# Mutations in a minibinder against a Flavobacteriaceae 2Fe-2S iron-sulfur cluster-binding protein

Target sequence: MKKITIGESSFEFKKGTSMSDLYDFDTVIPFQCLKGRCGRCLVKTNYGDLGEITSKEKKLLKRLGFSIEEHRLLCQCTLEENSEVLPVLI

Starting binder: WEKVRNRLYDLLASIPEEEADEYYDENFAEKYKERLINEVRKNSGESFETVARRILDRIEALKKEGDLKSFINILFGFAIVARIFAQ

Computed backbone of the complex, before any changes:
């Protein structure tokens, strides 16, 4: 089991679980499209391993004006190691 | 404001990645971002929510008219503007 911490909340999943599964949990992350199209699931990464970032995700982050060094689209992530993210609610 | 935010993200969600890749032009989006910033500043007597609704109405009209290049680039430009001016 690996742990994802979102602000003050934590959840446990098997290694490799899609973070889109958090849609069904009570989190502060305002998931919407779950397809990496809208960017609403934006988080700032603190530590961990959230899986490989695709060219699709990089393009969307850049078009929305976000650094791919500090940000991910959580719905496009997988939980590979214990990780922490902070919600970006703007 | 929340209603405006939901409209913005619905519009972004509506764009298949192949259409974004085909029509997105960084220079076009940047040029329109600057125009939209100026529009918001010029209308500082109105709430940002009111100005944003007008901008989104125009963006949606471009989609309905089938002008996908304008729709996509102006929408991405506006997404950045909304972040700047949202409180």
């Amino acid at each position: 089991m690996k742990k994802i911490t979102i602000g003050e909340s934590s959840f446990e999943f098997k290694k490799g679980t899609s973070m889109s599964d958090l849609y069904d949990f009570d989190t502060v992350i305002p998931f919407q499209c779950l397809k990496g199209r809208c960017g609403r699931c934006l988080v700032k990464t603190n530590y961990g391993d959230l899986g490989e970032i695709t060219s699709k995700e990089k393009k969307l982050l850049k078009r929305l004006g976000f650094s791919i060094e500090e940000h991910r689209l959580l719905c496009q992530c997988t939980l590979e190691e214990n990780s922490e993210v902070l919600p970006v609610l703007i | 404001w929340e209603k405006v935010r939901n409209r913005l993200y619905d519009l972004l969600a509506s764009i298949p990645e192949e259409e974004a890749d085909e029509y997105y032009d960084e220079n076009f989006a940047e040029k329109y971002k600057e125009r939209l910033i100026n529009e918001v500043r010029k209308n500082s007597g109105e709430s940002f929510e009111t100005v944003a609704r007008r901008i989104l109405d125009r963006i949606e009209a471009l989609k309905k008219e089938g002008d996908l290049k304008s729709f996509i680039n102006i929408l991405f430009g506006f997404a950045i503007v909304a972040r700047i001016f949202a409180q």

All structures described here were computer models, and every binding outcome was predicted from them rather than measured.

## L68P

The L68P variant ranked about level with its parent, the starting binder. Position 68 lay in the binder's fifth helix, where neither leucine nor proline kept up any contact with the target. Proline often disrupts a helix, but it appeared to be tolerated here. The parent was kept.

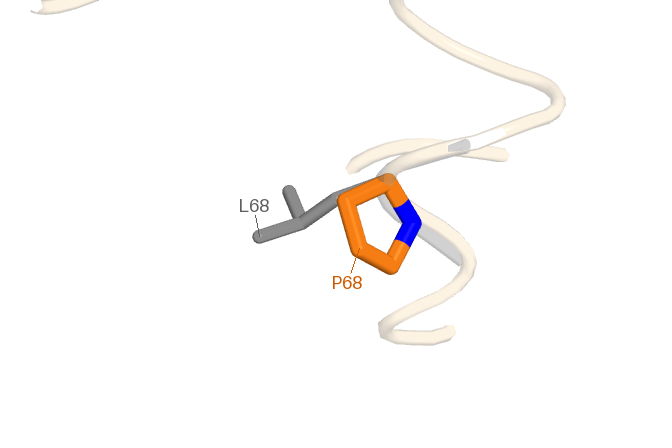
Close-up of L68P, old side chain in gray and new in orange, with no target residue (blue in these views) near enough to draw. The close-ups each come from a single predicted structure, whose polar contacts are dashed; the text goes by what most predictions agree on, which may be fewer bonds.

## I15L

Predicted affinity fell with I15L. This binder loop residue only grazed target R37 as either isomer. Elsewhere, binder Y9 lost its packing against target C38, while binder I80 reached target G65. The different branching may have shifted the neighboring first helix, though the local contact explained little.

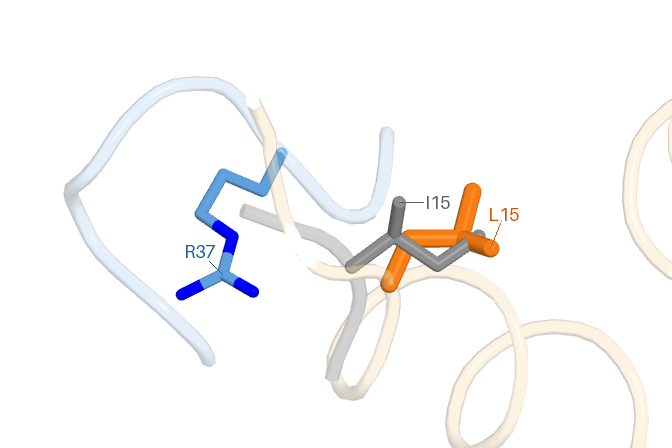
I15L beside target R37.

## D10F

D10F left the ranking essentially unchanged and was not retained. In the binder's first helix, aspartate had hydrogen-bonded to target Q32, which phenylalanine merely brushed. The backbone hydrogen bond between binder A13 and target R37 also disappeared. Neither bond seemed indispensable in this setting.

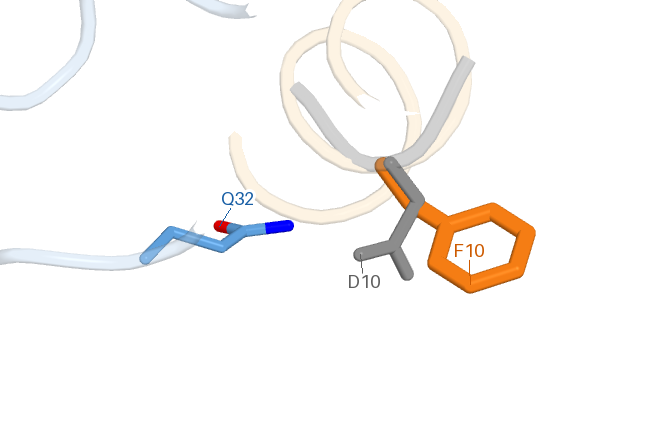
D10F with target Q32.

## N6D/A20D/E30A/S44P

The N6D/A20D/E30A/S44P variant ranked lower than the parent. In the first helix, D6 turned a hydrogen bond with target R40 into a salt bridge, and in the second, D20 formed one with target R63. Binder positions 30 and 44 stayed clear of the target. Meanwhile, packing was lost between binder Y9 and target C38, and between binder E17 and target K56. Extra charge pairs did not ensure a better design, but no single mutation could be blamed.

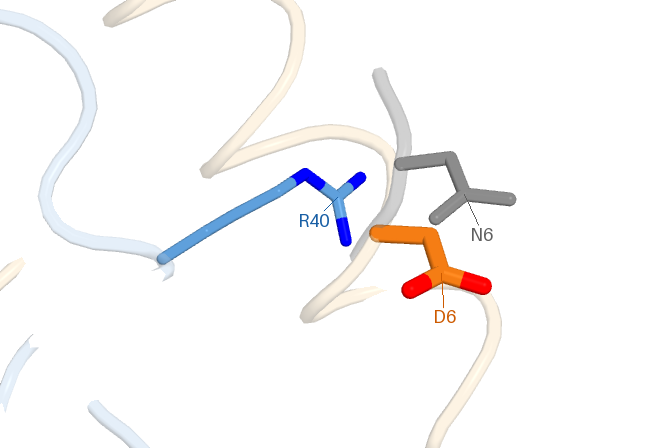
N6D next to target R40.

## N6D/Y9I/I15Y/R83M

With N6D/Y9I/I15Y/R83M, predicted affinity dropped sharply. Binder D6 hardly reached target R40 this time. I9 lay against target Q32, C38 and R40 but lacked tyrosine's hydrogen bond to the backbone of target I90. In the fifth helix, M83 kept the packing against target F66 and I90 but gave up arginine's hydrogen bond to the L64 backbone. Binder Y15 added a backbone bond to target R37. Losing the polar side chains at 9 and 83 was a plausible cause, though this variant could not separate the effects.

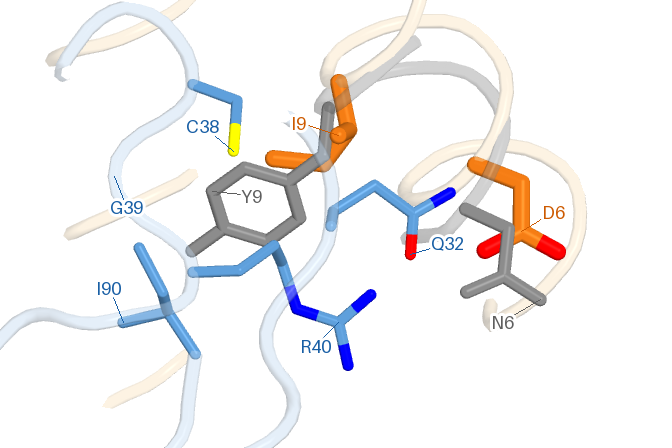
Y9I and N6D among target Q32, C38, G39, R40 and I90.

## R5Q/L12F/Y24V/A79L

R5Q/L12F/Y24V/A79L ranked far below the parent. The binder could not be placed reliably, so its new contacts were unknown. In the parent, R5 had rested against target R40, L12 against C38 and L64, and Y24 against R63, while A79 just reached L64. Enlarging both binder residues near target L64 may have crowded that spot, but the other two mutations could also have been responsible.

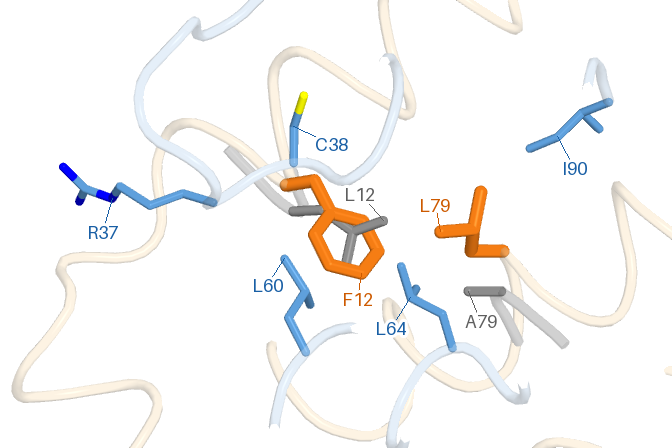
L12F and A79L with target R37, C38, L60, L64 and I90.

## E17K

E17K lowered predicted affinity. Glutamate in the binder's second helix had lain against target K56, whereas lysine only skimmed K56 and R37. Binder Y9 also lost its packing with target C38, and binder A13 its backbone bond to R37. A positive charge near two basic target residues was probably unfavorable and may have disturbed the nearby first helix.

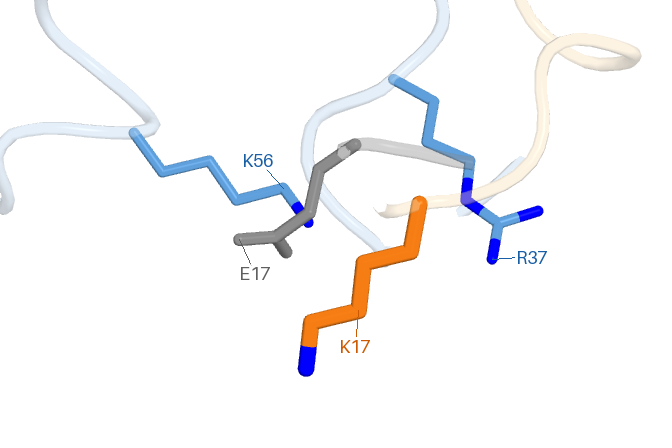
E17K near target R37 and K56.

## V51T

The ranking held steady with V51T, and the parent stayed. Both side chains sat in the binder's fourth helix without lasting target contact. Threonine is close to valine in shape, which may be why the added polarity made no evident difference.

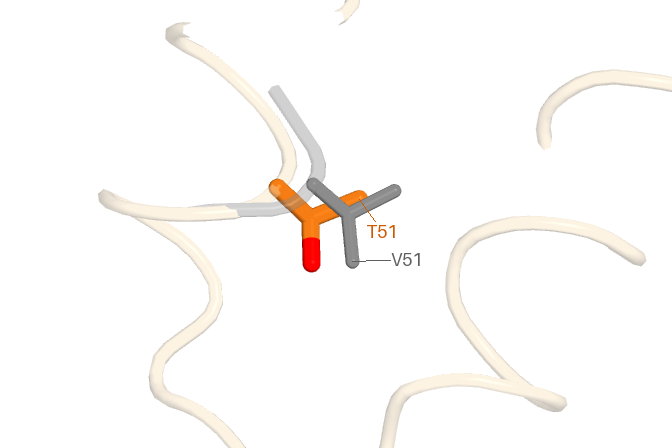
V51T, with no target residue close enough to show.

## N6E/A13E/F76M/R83I

Predicted affinity fell steeply for N6E/A13E/F76M/R83I. No dependable arrangement of the complex emerged, leaving only the parent's contacts to reason from. In the first helix, N6 had hydrogen-bonded to target R40, and A13 through the backbone to R37. In the fifth, F76 had covered target L60, R63 and L64, and R83 had bonded to the L64 backbone. Altering both contact regions at once may have left too little to hold the binder in place.

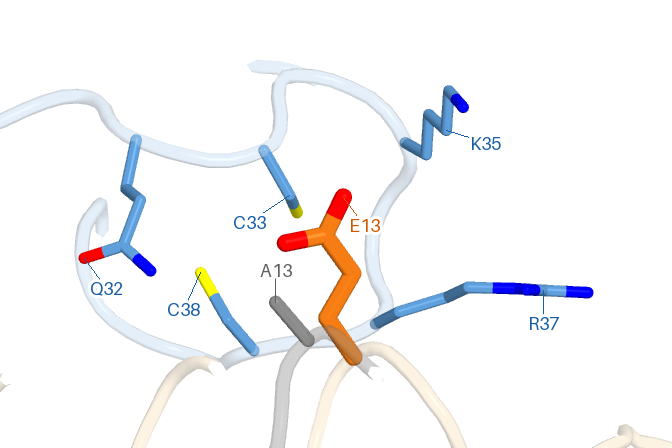
A13E amid target Q32, C33, K35, R37 and C38.

## Y9H

Y9H ranked higher and became the new parent. Tyrosine in the binder's first helix had leaned on target C38 and R40 and hydrogen-bonded to the backbone of I90. Histidine bonded to the C38 backbone instead, and lay against R40 and I90. Its smaller ring, whose nitrogens can donate or accept hydrogen bonds, apparently fitted the exposed backbone of this cysteine-bearing loop better.

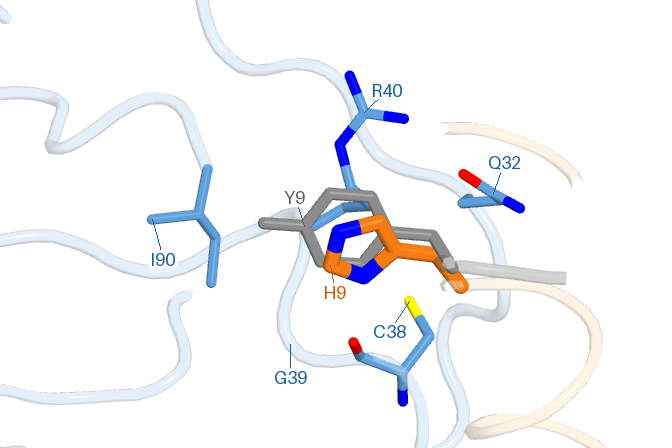
Y9H surrounded by target Q32, C38, G39, R40 and I90.

## A13Y

Adding A13Y to the H9 parent reduced predicted affinity. The backbone hydrogen bond to target R37 survived, and the tyrosine made new contacts with target C33, R37 and C38. More contact therefore did not mean a better fit. A bulky ring may have been hard to accommodate where the binder's first helix ran so close to the target loop.

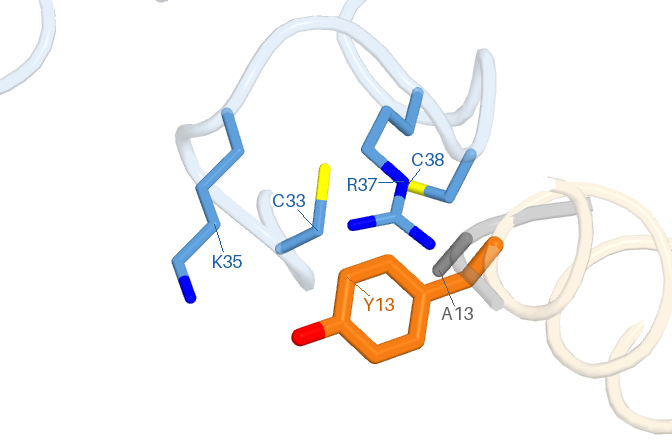
A13Y against target C33, K35, R37 and C38.

## I80L

The I80L variant ranked below the parent and was set aside. Both isomers, in the binder's fifth helix, rested against target L64, and binder R83 even gained a hydrogen bond to the backbone of target G65. The contacts did not account for the decline.

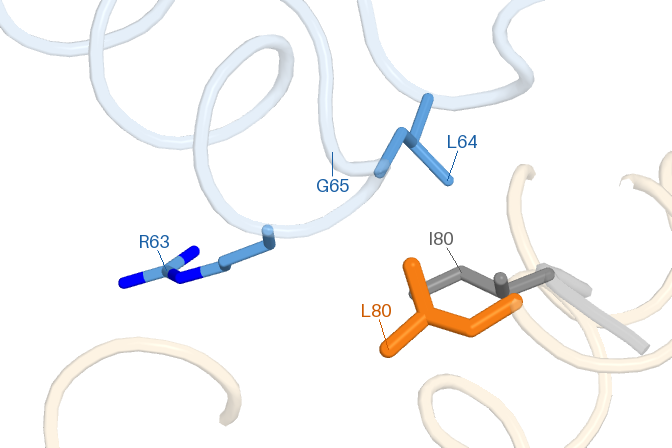
I80L near target R63, L64 and G65.

## N38Q

N38Q made no appreciable difference to predicted affinity and was not kept. This position in the binder's third helix did not engage the target before or after, so lengthening its amide side chain had little to act on.

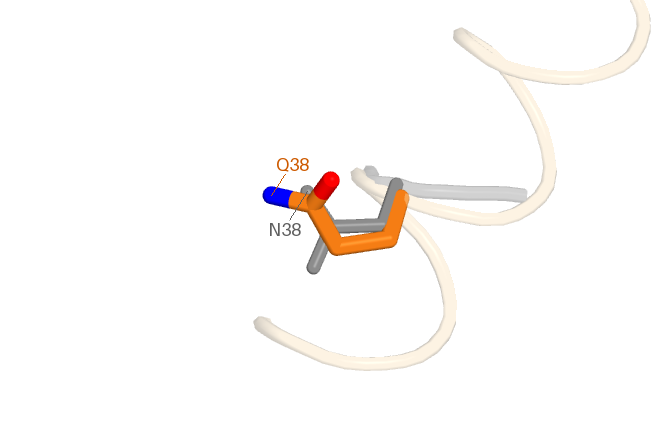
N38Q, with no target residue within drawing range.

## D21R

D21R ranked alongside the parent, which remained in place. Aspartate in the binder's second helix had formed salt bridges with target K59 and R63. Arginine lost both and brought a like charge close to K59. However, binder E17 picked up a salt bridge with R63, which may have offset the loss. These exposed charge pairs seemed able to rearrange at little cost.

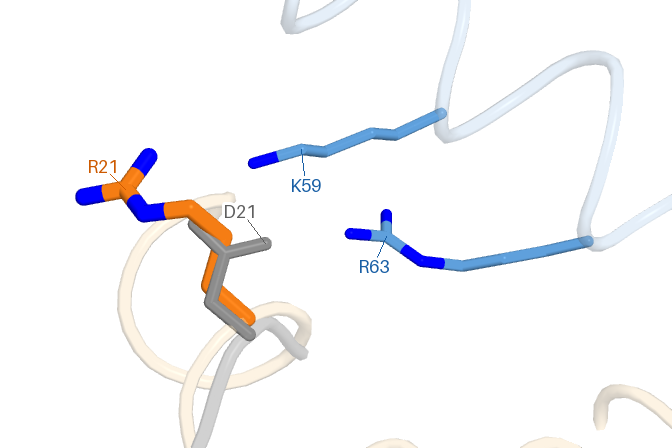
D21R facing target K59 and R63.

## R5H/N6A/A13I/D21E

R5H/N6A/A13I/D21E brought a large fall in predicted affinity. Binder positions 5 and 6, which had both met target R40, no longer engaged the target. I13 pressed against target Q32, C33 and C38, while E21 kept a salt bridge with K59 and binder E17 took over R63. Binder H9 exchanged its bond to the C38 backbone for one to R40 and lost touch with I90. The first helix seemed to have shifted its seat, although the mutation responsible was not isolated.

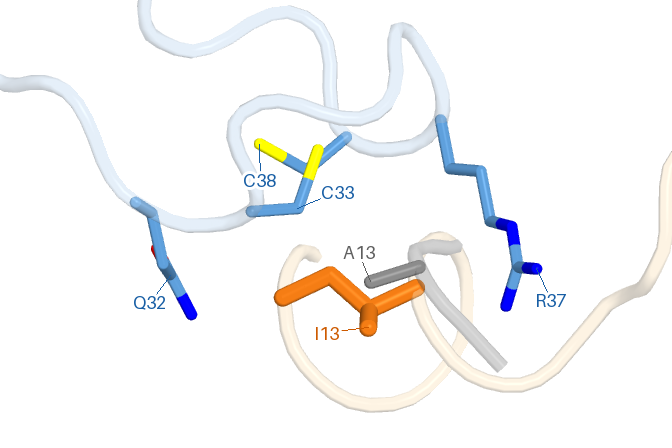
A13I with target Q32, C33, R37 and C38.

## V4A/Y32D/L68P/I80L

Predicted affinity rose with V4A/Y32D/L68P/I80L, and this variant became the parent, still carrying H9. Binder positions 4, 32 and 68, in the first, third and fifth helices, had no sustained target contact before or after. L80 only grazed target R63, L64 and G65, and binder R83 lost its packing with target I90.

These contacts did not explain the gain. Alone, L68P had been neutral in the starting binder and I80L had ranked lower, while V4A and Y32D were not tested singly. The combination may have changed how the binder's helices settled together.

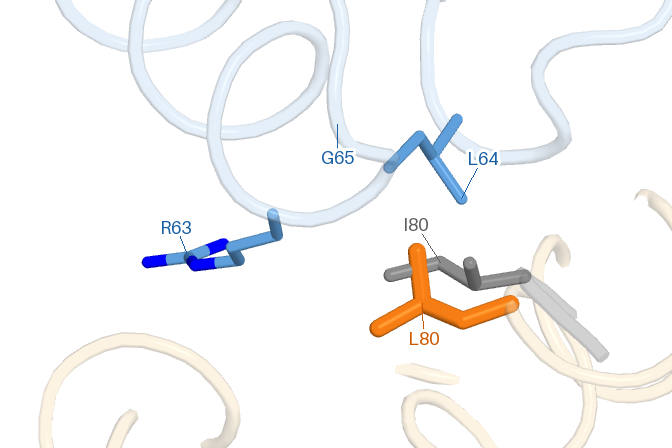
I80L, from the combined variant, beside target R63, L64 and G65.

## H9Y

The reversion H9Y ranked lower than the new parent. Tyrosine again hydrogen-bonded to the backbone of target I90 and lay against C38, R40 and I90, but histidine's bond to the C38 backbone was gone. Histidine had thus outranked tyrosine in two backgrounds, supporting the inference that this bond, or the smaller ring making it, suited the site. H9 was retained.

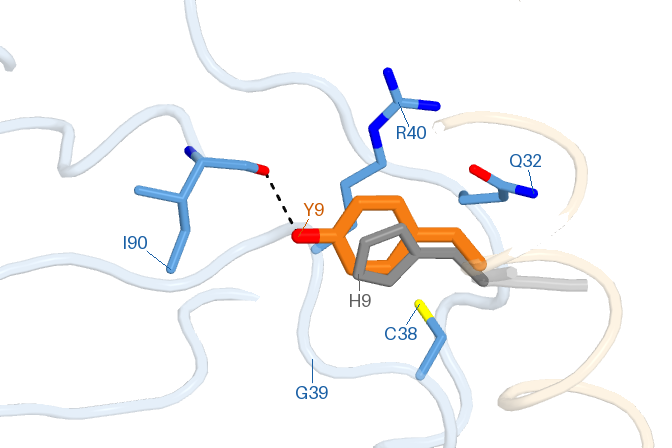
H9Y among target Q32, C38, G39, R40 and I90.

## L12M

Predicted affinity stayed about the same with L12M, which was not adopted. Leucine in the parent's first helix touched target C38, and methionine reached L64 as well. Binder D21, meanwhile, lost its salt bridge with target R63. Either aliphatic side chain appeared adequate for this nonpolar spot.

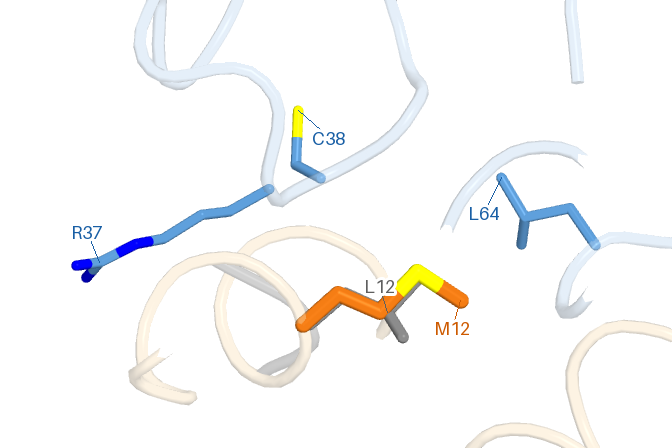
L12M with target R37, C38 and L64.

## R83L

R83L caused predicted affinity to fall, so the parent was kept. Binder R83 had hydrogen-bonded to the backbones of target L64 and G65 while lying against F66. Leucine contacted F66 and I90 but made neither bond. The carbonyls at the end of this target helix probably favored a positively charged hydrogen-bond donor, which nonpolar packing could not replace.

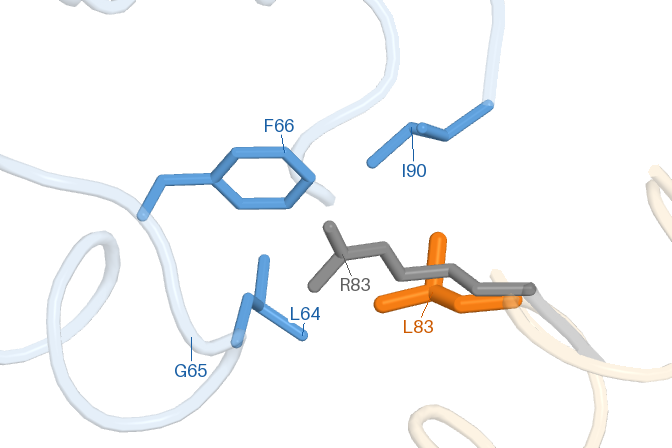
R83L beside target L64, G65, F66 and I90.

## The final design

The best design overall carried V4A/Y9H/Y32D/L68P/I80L. It ranked far higher than the starting binder, and its interface was modeled with confidence.

Final binder: WEKARNRLHDLLASIPEEEADEYYDENFAEKDKERLINEVRKNSGESFETVARRILDRIEALKKEGDPKSFINILFGFALVARIFAQ

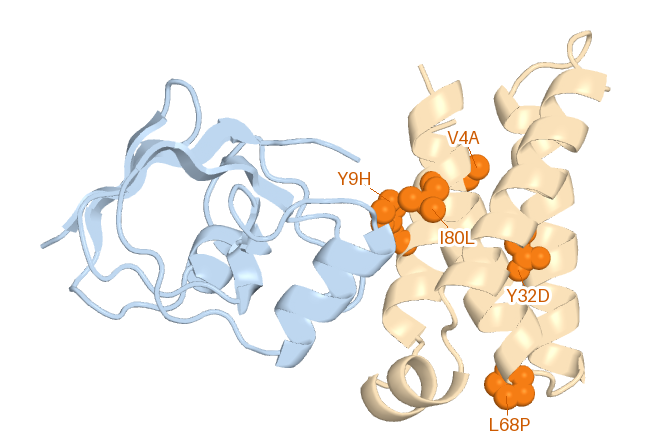
The final complex, with the target in pale blue, the binder in pale orange and the side chains that differ from the start as orange spheres.

## What the predictions favor against this target

The predictions favored a binder whose first helix lay along the target's Q32 to R40 loop. The clearest preference was for histidine at binder position 9, hydrogen-bonded to the backbone of target C38. Nearby, leucine or methionine served at 12, and a small alanine was preferred to tyrosine at 13. Binder R5 and N6 met target R40, but were changed only in combinations, all of which ranked lower. The bond from binder D10 to target Q32 appeared dispensable.

On the target's K56 to L64 helix, the models favored arginine at binder position 83, bonding to the L64 and G65 backbone. Glutamate was preferred to lysine at 17, near target K56 and R63, whereas position 21 tolerated a charge reversal. Binder F76 covered target L60, R63 and L64, and Y24 rested against R63, though neither was tested alone.

The changes to avoid, on these predictions, were bulk at 13, a positive charge at 17, a nonpolar replacement at 83 and leucine for isoleucine at 15. Added salt bridges or packing did not reliably raise predicted affinity. V4A/Y32D/L68P/I80L was favored only as a set, since I80L alone ranked lower.